Student: The target is a DUF448 domain-containing protein from Cellulomonadaceae: MSTHVPIRSCVGCRTKDRRSALVRLVIDHRSDDHPVVTVDRSACAPGRGVWVHEHPRCLDRALTTRAFPRGLRTTRAVDLSQVTEWLHTIRR

The starting antibody Fv, numbered sequentially along each chain, is: VH: EVQLVESGGGLMRPGGSLKLSCAASGFTFSSYGMSWVRQTPEKRLEWVAYINLDGDDKYYADTEKGRFTISRDNAKNTLYLQLSSLKIEDTAMYYCVRHVGSFAGLAYWGQGTSVTVSS VL: DIKMTQSPSSMYASLGERVTFTCKASQDINSWLSWFQQRPGKSPKTLIYRASTLMDGVPSRFSGSGSGQDYSLTISSLEYEDMGVYFCLQSWSEVGTFGGGTKLELK

The two are predicted to dock like this:
Amino acid sequence: MSTHVPIRSCVGCRTKDRRSALVRLVIDHRSDDHPVVTVDRSACAPGRGVWVHEHPRCLDRALTTRAFPRGLRTTRAVDLSQVTEWLHTIRR
Amino acid sequence: EVQLVESGGGLMRPGGSLKLSCAASGFTFSSYGMSWVRQTPEKRLEWVAYINLDGDDKYYADTEKGRFTISRDNAKNTLYLQLSSLKIEDTAMYYCVRHVGSFAGLAYWGQGTSVTVSS
Amino acid sequence: DIKMTQSPSSMYASLGERVTFTCKASQDINSWLSWFQQRPGKSPKTLIYRASTLMDGVPSRFSGSGSGQDYSLTISSLEYEDMGVYFCLQSWSEVGTFGGGTKLELK
Repeated sequence: MSTHVPIRSCVGCRTKDRRSALVRLVIDHRSDDHPVVTVDRSACAPGRGVWVHEHPRCLDRALTTRAFPRGLRTTRAVDLSQVTEWLHTIRR
Repeated sequence: EVQLVESGGGLMRPGGSLKLSCAASGFTFSSYGMSWVRQTPEKRLEWVAYINLDGDDKYYADTEKGRFTISRDNAKNTLYLQLSSLKIEDTAMYYCVRHVGSFAGLAYWGQGTSVTVSS
Repeated sequence: DIKMTQSPSSMYASLGERVTFTCKASQDINSWLSWFQQRPGKSPKTLIYRASTLMDGVPSRFSGSGSGQDYSLTISSLEYEDMGVYFCLQSWSEVGTFGGGTKLELK
């Protein structure tokens, strides 16, 4: 039995919420030259993750402020195309 | 204990200006998004404006865009709403609201400050 | 604009009854919905956010459910202090919009 309610910050709006209300993103270690930021809905992928609300405002803000590379602690260019496709999907 | 105390309301003529304040205590003010919500004499609730935790992201209801300015001073733990070009339909009780953590959860409400606009 | 419709505008119920409020959005709001209670002469009080998450200190007799465009707030067993007006709010748009409210009165 767990009474713990884990809390994380959204990198878009930069405020806290229950972990269950957020979606985790991680870097897919597919290629050193083209690391890809991927959505980790199970929150089980290894490595450093960041959290964001599944909301158009939070995704758009995180993209425009470059919050994903910063929160994932990477200086390398990252492929954000999965995130931009995600934003387009929820805006429909 | 979270406390939000609004002030600065009053009786105004159409076209006037007014600045509302909200003093916050009992929590780390700079960690939360804040909003102004108003309640009309007909008891309808209207979300007026939102400002994020450090003030670099602001959103307004379409009908108030351009007339109202939300701002915050995190050093003074104070939220502001500048009302300009007031209209009779701006008559309402104005509430200061702290968010849950995201902009979506209006968690704690102040007591309100009354604004009346009449000719 | 996303329109929020609450019906009925008022209802009567007896102590101990199960009471259900409904709120309908004009489009899918992906569970970005909150519920508020307002007693006469008081500020609104947040009960639920994100459709089903109770605020701290809200009695467990309150619950929220729904998805898409259709949402409900339920009081499992009505108590005297539950009288007041109940509002819903969508926060899917940049600033959200409230429903018109449902007044709950004791039979």

Tutor: Every structure and outcome here is a computed prediction, not a measurement.

Student: Is heavy-chain S102F/F103G with light-chain W92F positive, negative or null for affinity?

Tutor: Negative, by prediction. In the starting design, heavy-chain F103 lies against target C13, H55, R57 and C58, and heavy-chain S102 meets target T15 and H53. Light-chain W92 covers target H55, P56 and I90. The mutant cannot be placed reliably. Losing the F103 ring is a plausible cause, though the other substitutions may contribute.

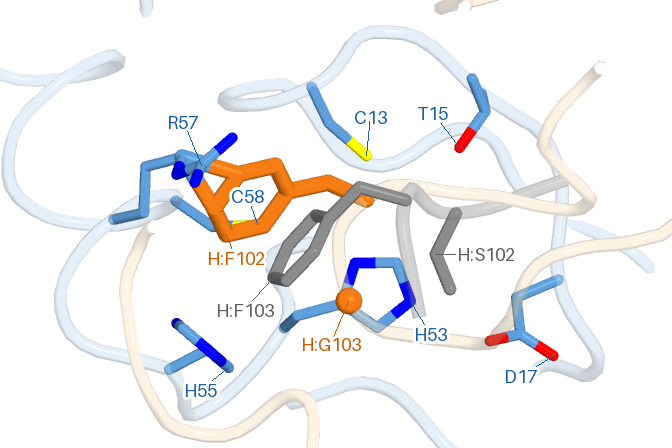
Heavy-chain S102F/F103G near target C13, T15, H55 and R57, with old side chains gray, new ones orange and target residues blue. Each close-up shows one of several predicted models, with close polar atoms joined by dashes; the text goes by what most predictions agree on, which may be fewer bonds.

Student: With heavy-chain D57P and light-chain S91N, does the binder hold on any differently?

Tutor: Yes, its predicted hold is far weaker. Heavy-chain D57 forms a salt bridge with target R61, and light-chain S91 makes a backbone hydrogen bond to target H55. Proline removes the charge and restricts the backbone, which may help explain why no dependable pose emerges.

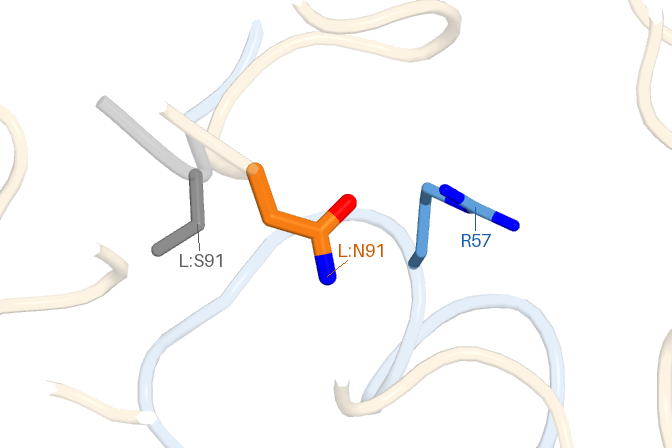
Light-chain S91N beside target R57.

Student: Is heavy-chain H99N with light-chain E94D a stronger binder than the incumbent?

Tutor: Yes, it is predicted to be stronger, and becomes the incumbent. Heavy-chain position 99 has no stable target contact either way. Light-chain D94 keeps the charge on a shorter side chain and retains the backbone hydrogen bond to target R57. These contacts do not explain the gain.

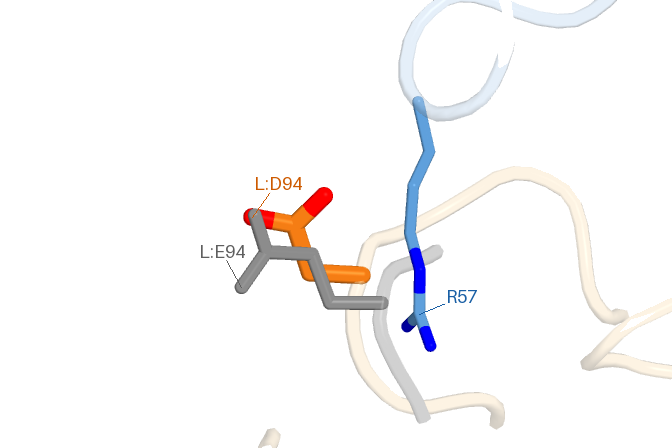
Light-chain E94D beside target R57.

Student: How would you sort heavy-chain L53Y with light-chain W32N: stronger, weaker or unchanged?

Tutor: Much weaker, as modelled. Heavy-chain L53 rests against target R14, and light-chain W32 against target H53 and H55. The mutant has no trustworthy pose. Asparagine may offer the histidines too little surface, or tyrosine may crowd the arginine.

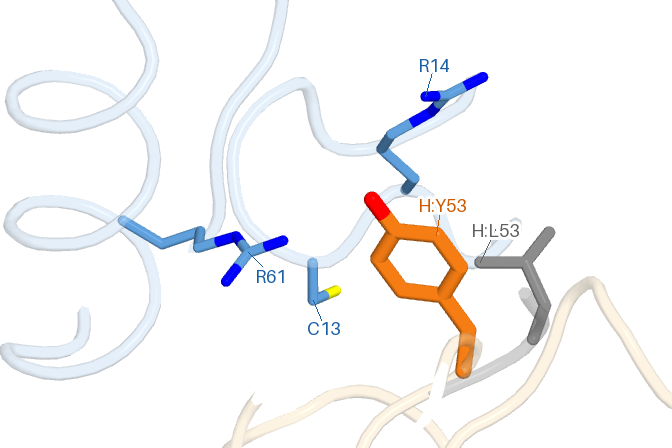
Heavy-chain L53Y near target C13, R14 and R61.

Student: Should I expect heavy-chain D57E/S102F with light-chain W92F to boost binding?

Tutor: No, expect a decline. Heavy-chain E57 preserves the bridge to target R61, and heavy-chain F102 presses against target C13, R57 and C58, where serine only grazed the surface. Light-chain W32 also gains contact with target E54. However, light-chain F92 keeps its hydrogen bond to target H55 without the packing, and light-chain R50 loses the incumbent's salt bridge to target D17. Those losses may outweigh the additions.

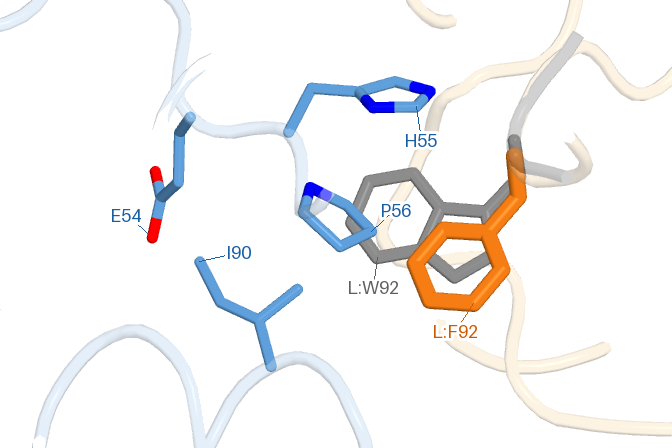
Light-chain W92F near target E54, H55, P56 and I90.

Student: Is binding gained or reduced with heavy-chain D57K and light-chain T53V?

Tutor: Greatly reduced, in the prediction. Light-chain T53 only brushes target R18, whereas heavy-chain D57 pairs with target R61. Lysine would put like charges together there, so repulsion is a reasonable inference, though there is no reliable pose to check.

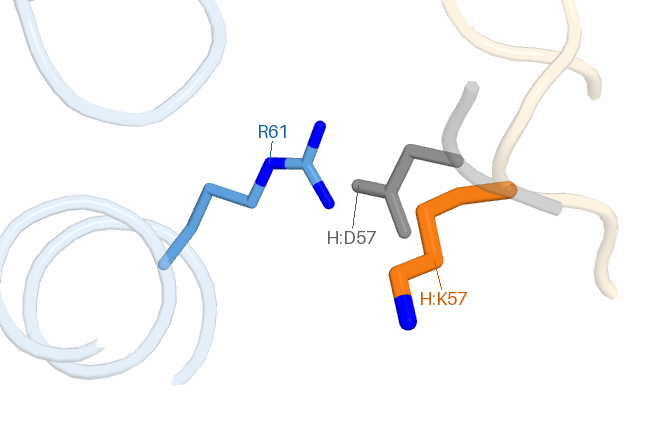
Heavy-chain D57K beside target R61.

Student: How do you rate heavy-chain Y59D/S102E with light-chain N30Y for affinity?

Tutor: Strongly negative, by prediction. Aspartate removes the heavy-chain Y59 ring that leans on target R57. Heavy-chain S102 lightly touches target C13, T15 and H53, as light-chain N30 does target E54, and larger replacements might fit poorly. With the mutant's placement uncertain, the cause stays open.

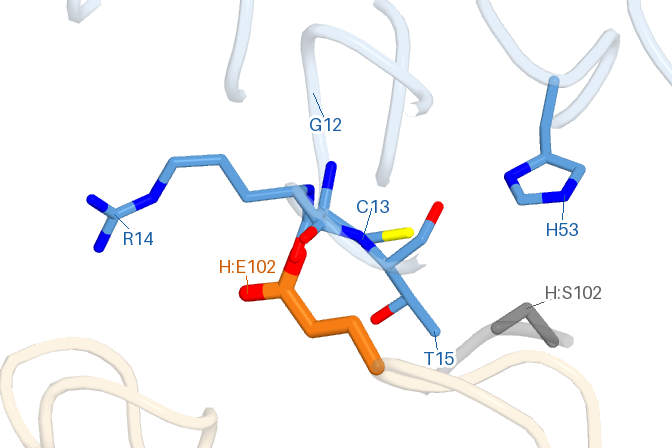
Heavy-chain S102E, laid onto the earlier design's pose, near target C13, T15 and H53.

Student: If we swap in heavy-chain G101E/F103G, does the hold change?

Tutor: Yes, the modelled hold is far weaker, and the binder shifts. Heavy-chain G101 makes a backbone hydrogen bond to target H53, while glutamate merely skims target T15, D17 and H53. Heavy-chain F103G trades packing against target H55, R57 and C58 for a faint touch on R57. Both mutants lacking this ring fare poorly, suggesting it matters, although neither isolates it.

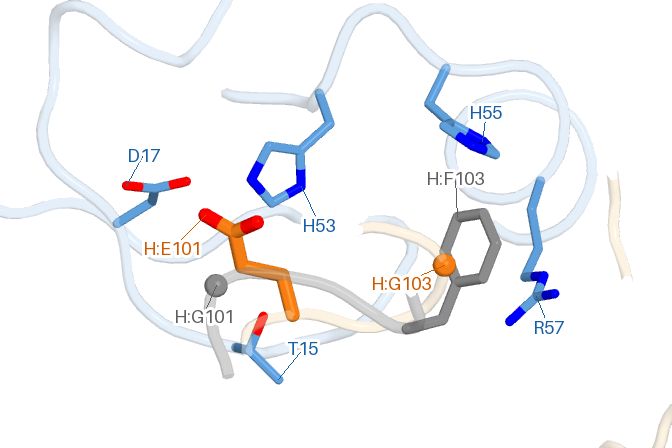
Heavy-chain G101E/F103G near target T15, H53, H55 and R57, with the old binder laid onto the new pose.

Student: Does heavy-chain D54G/S102N with light-chain R50N bind more strongly than the incumbent?

Tutor: No, it is predicted to be weaker. Heavy-chain D54G gives up the salt bridge to target R14, and light-chain R50N the one to target D17. Heavy-chain N102 touches the target as lightly as serine, so the lost charge pairs seem the likelier explanation.

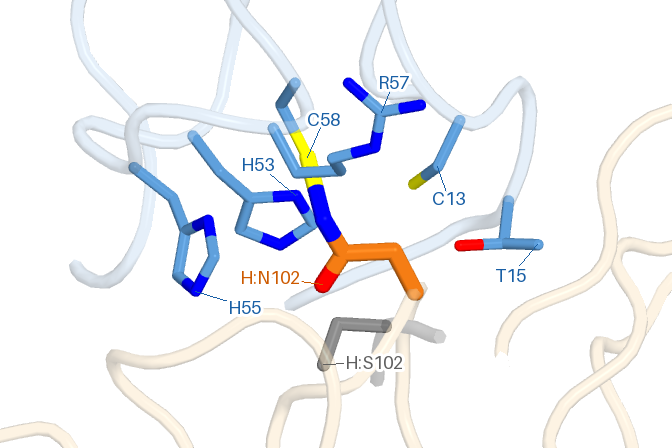
Heavy-chain S102N near target C13, T15 and H53.

Student: Which bin takes heavy-chain Y59Q with light-chain R50L: stronger, weaker or no change?

Tutor: Weaker, as computed. Heavy-chain Q59 scarcely reaches target R57, where tyrosine packs, and light-chain L50 exchanges the bridge to target D17 for nonpolar contact with target A21. Target R57 gains a salt bridge from heavy-chain D57 but loses its backbone hydrogen bond with light-chain D94. The new contacts apparently fail to compensate.

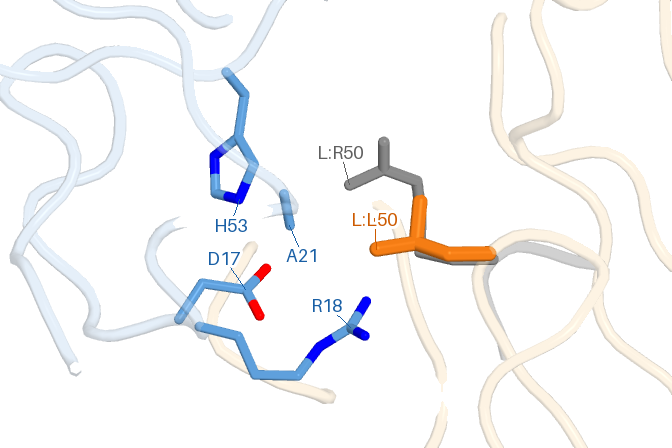
Light-chain R50L near target D17, R18 and A21.

Student: Is a boost likely from heavy-chain L53P/G101Q with light-chain W92F?

Tutor: No, a decline is expected. Heavy-chain L53P moves its packing from target R14 to T15, and heavy-chain G101Q moves its backbone hydrogen bond from target H53 to T15. Light-chain F92 again stops packing against target H55, and light-chain R50 loses its bridge to target D17. The smaller ring may cover H55 less well, but W92F never appears alone.

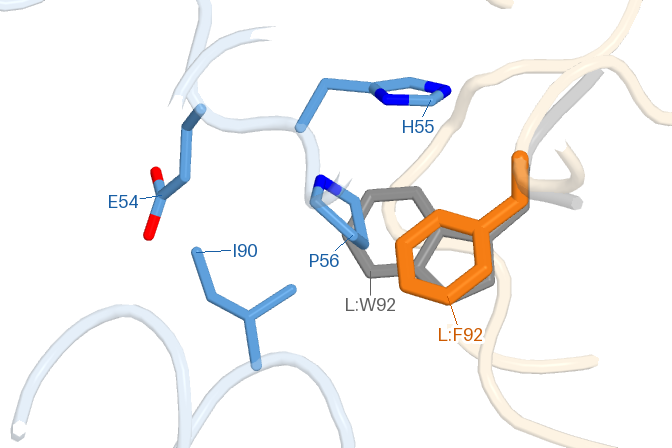
Light-chain W92F beside target H55, P56 and I90.

Student: Does heavy-chain D56L with light-chain D94G gain or lose binding?

Tutor: Predicted binding is reduced. Heavy-chain D56 bridges target R14 and R61 and makes a backbone hydrogen bond to the latter. Leucine, similar in shape but uncharged, only grazes R14. Light-chain G94 retains the backbone bond to target R57, which points toward the missing heavy-chain carboxylate as the cause.

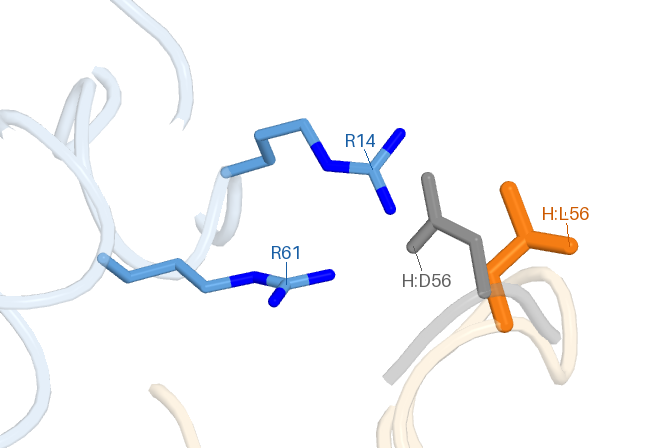
Heavy-chain D56L near target R14 and R61.

Student: Would you call heavy-chain D57P/S102L positive, negative or null?

Tutor: Very negative for predicted affinity. Heavy-chain P57 still lies against target R61 but cannot form the salt bridge. Heavy-chain L102 contacts target C13 and H53 more fully than serine, yet the binder shifts and light-chain R50 loses its bridge to target D17. Added nonpolar contact seems a poor exchange for those charge pairs.

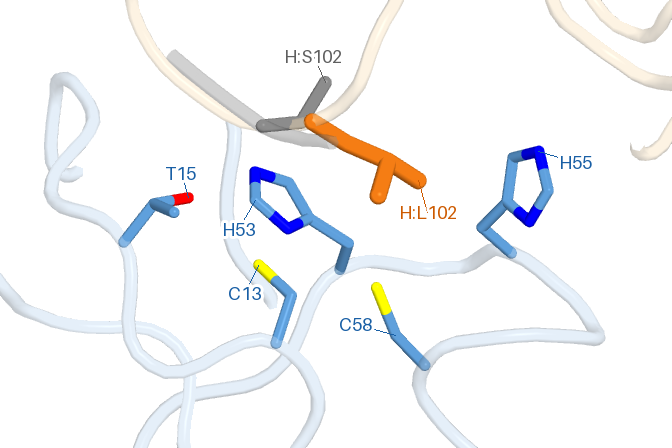
Heavy-chain S102L near target C13, T15 and H53.

Student: Does heavy-chain L53W with light-chain W32Q/S91V hold the target any differently?

Tutor: Yes, it is predicted to hold far less well. No credible pose shows what becomes of the contacts from heavy-chain L53 to target R14, or from light-chain W32 and S91 around target H55. As before, added bulk at heavy-chain 53 accompanies ring loss at light-chain 32, so their effects cannot be separated.

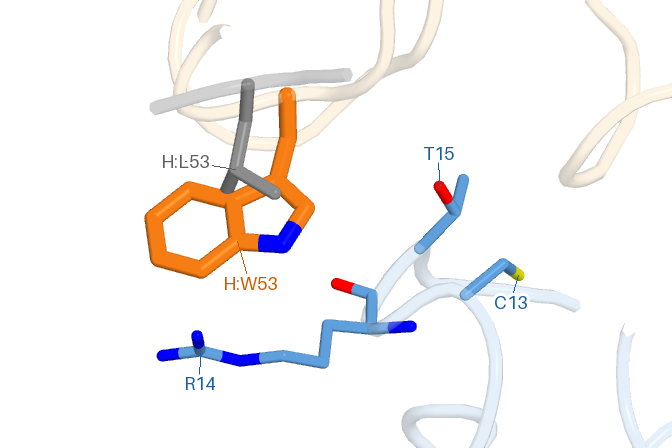
Heavy-chain L53W near target C13, R14 and T15.

Student: Is heavy-chain Y59I with light-chain S93N stronger than the incumbent?

Tutor: Yes, stronger in the prediction, and both substitutions carry forward. Heavy-chain I59 maintains packing against target R57, while light-chain position 93 has no persistent contact before or after. Target R57 gains a bridge from heavy-chain D57 and loses its backbone bond with light-chain D94. The heavy-chain Y59Q mutant makes that same exchange, so retaining nonpolar packing may be part of the difference.

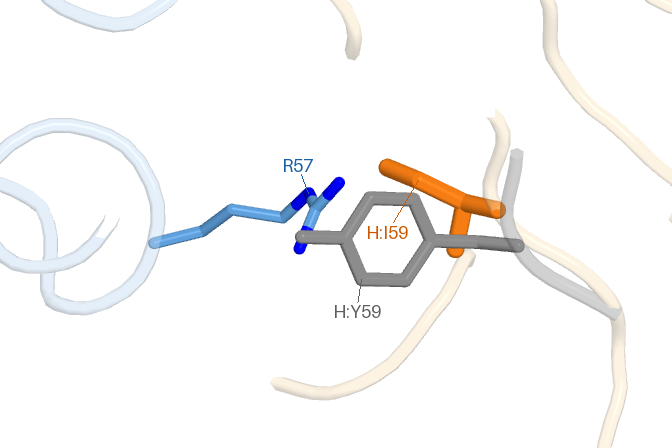
Heavy-chain Y59I beside target R57.

Student: Where does light-chain I29V/W32Y/N93S belong: stronger, weaker or unchanged?

Tutor: Stronger, as modelled, so it becomes the incumbent. Light-chain Y32 keeps a ring against target H55 but gives up target H53. Light-chain positions 29 and 93, the latter back to serine, still lack steady target contact. New packing joins heavy-chain S102 to target C13, light-chain W92 to target E54, and light-chain D94 to target R57, while heavy-chain D56 and G101 lose their backbone bonds. The smaller ring may let neighboring loops settle differently, but no single substitution can take the credit.

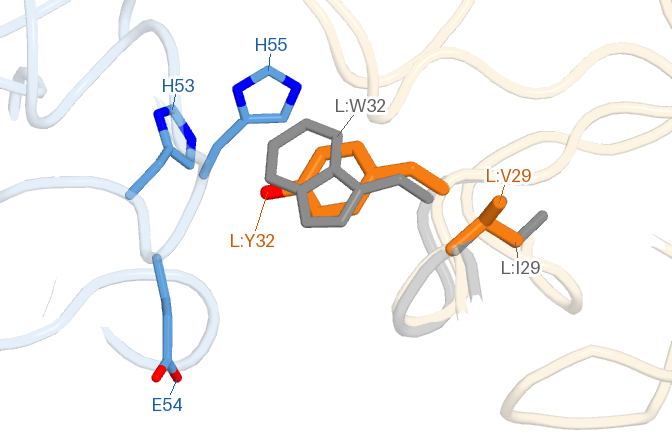
Light-chain I29V/W32Y near target H53, E54 and H55.

Student: Which design is best overall?

Tutor: That last mutant, which has a confidently modelled interface and is predicted to bind far better than the start. It carries heavy-chain Y59I/H99N and light-chain I29V/W32Y/E94D: VH: EVQLVESGGGLMRPGGSLKLSCAASGFTFSSYGMSWVRQTPEKRLEWVAYINLDGDDKIYADTEKGRFTISRDNAKNTLYLQLSSLKIEDTAMYYCVRNVGSFAGLAYWGQGTSVTVSS VL: DIKMTQSPSSMYASLGERVTFTCKASQDVNSYLSWFQQRPGKSPKTLIYRASTLMDGVPSRFSGSGSGQDYSLTISSLEYEDMGVYFCLQSWSDVGTFGGGTKLELK

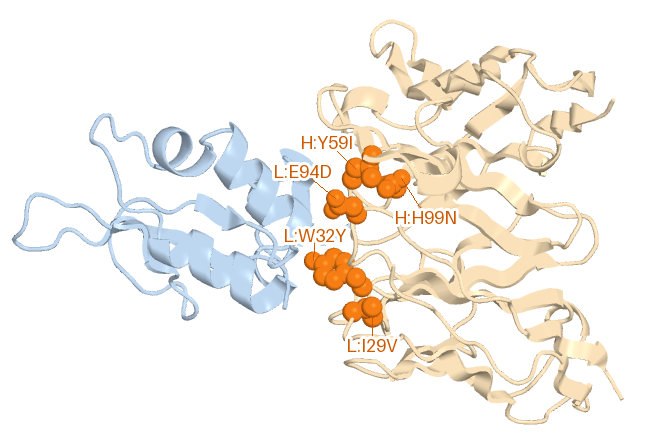
The whole final complex, with the target pale blue, the binder pale orange and side chains that differ from the start as orange spheres.

Student: What does this target want from a binder?

Tutor: The predictions favor acidic side chains facing its arginines: heavy-chain D54, D56 and D57 around target R14, R57 and R61, with light-chain D94 also bridging target R57 in the final design. Alongside them, they favor medium-sized nonpolar residues, heavy-chain L53 against target R14 and heavy-chain I59 against target R57. Around target H55 they favor aromatic rings, supplied by heavy-chain F103 and light-chain Y32 and W92, plus backbone hydrogen bonds from light-chain S91 and W92.

On the heavy chain, they disfavor neutralizing or reversing those acids, stripping the F103 ring or enlarging S102. On the light chain, they disfavor amide side chains at 32, shrinking W92 or replacing R50. Every mutant combines substitutions, so each of these preferences remains an inference.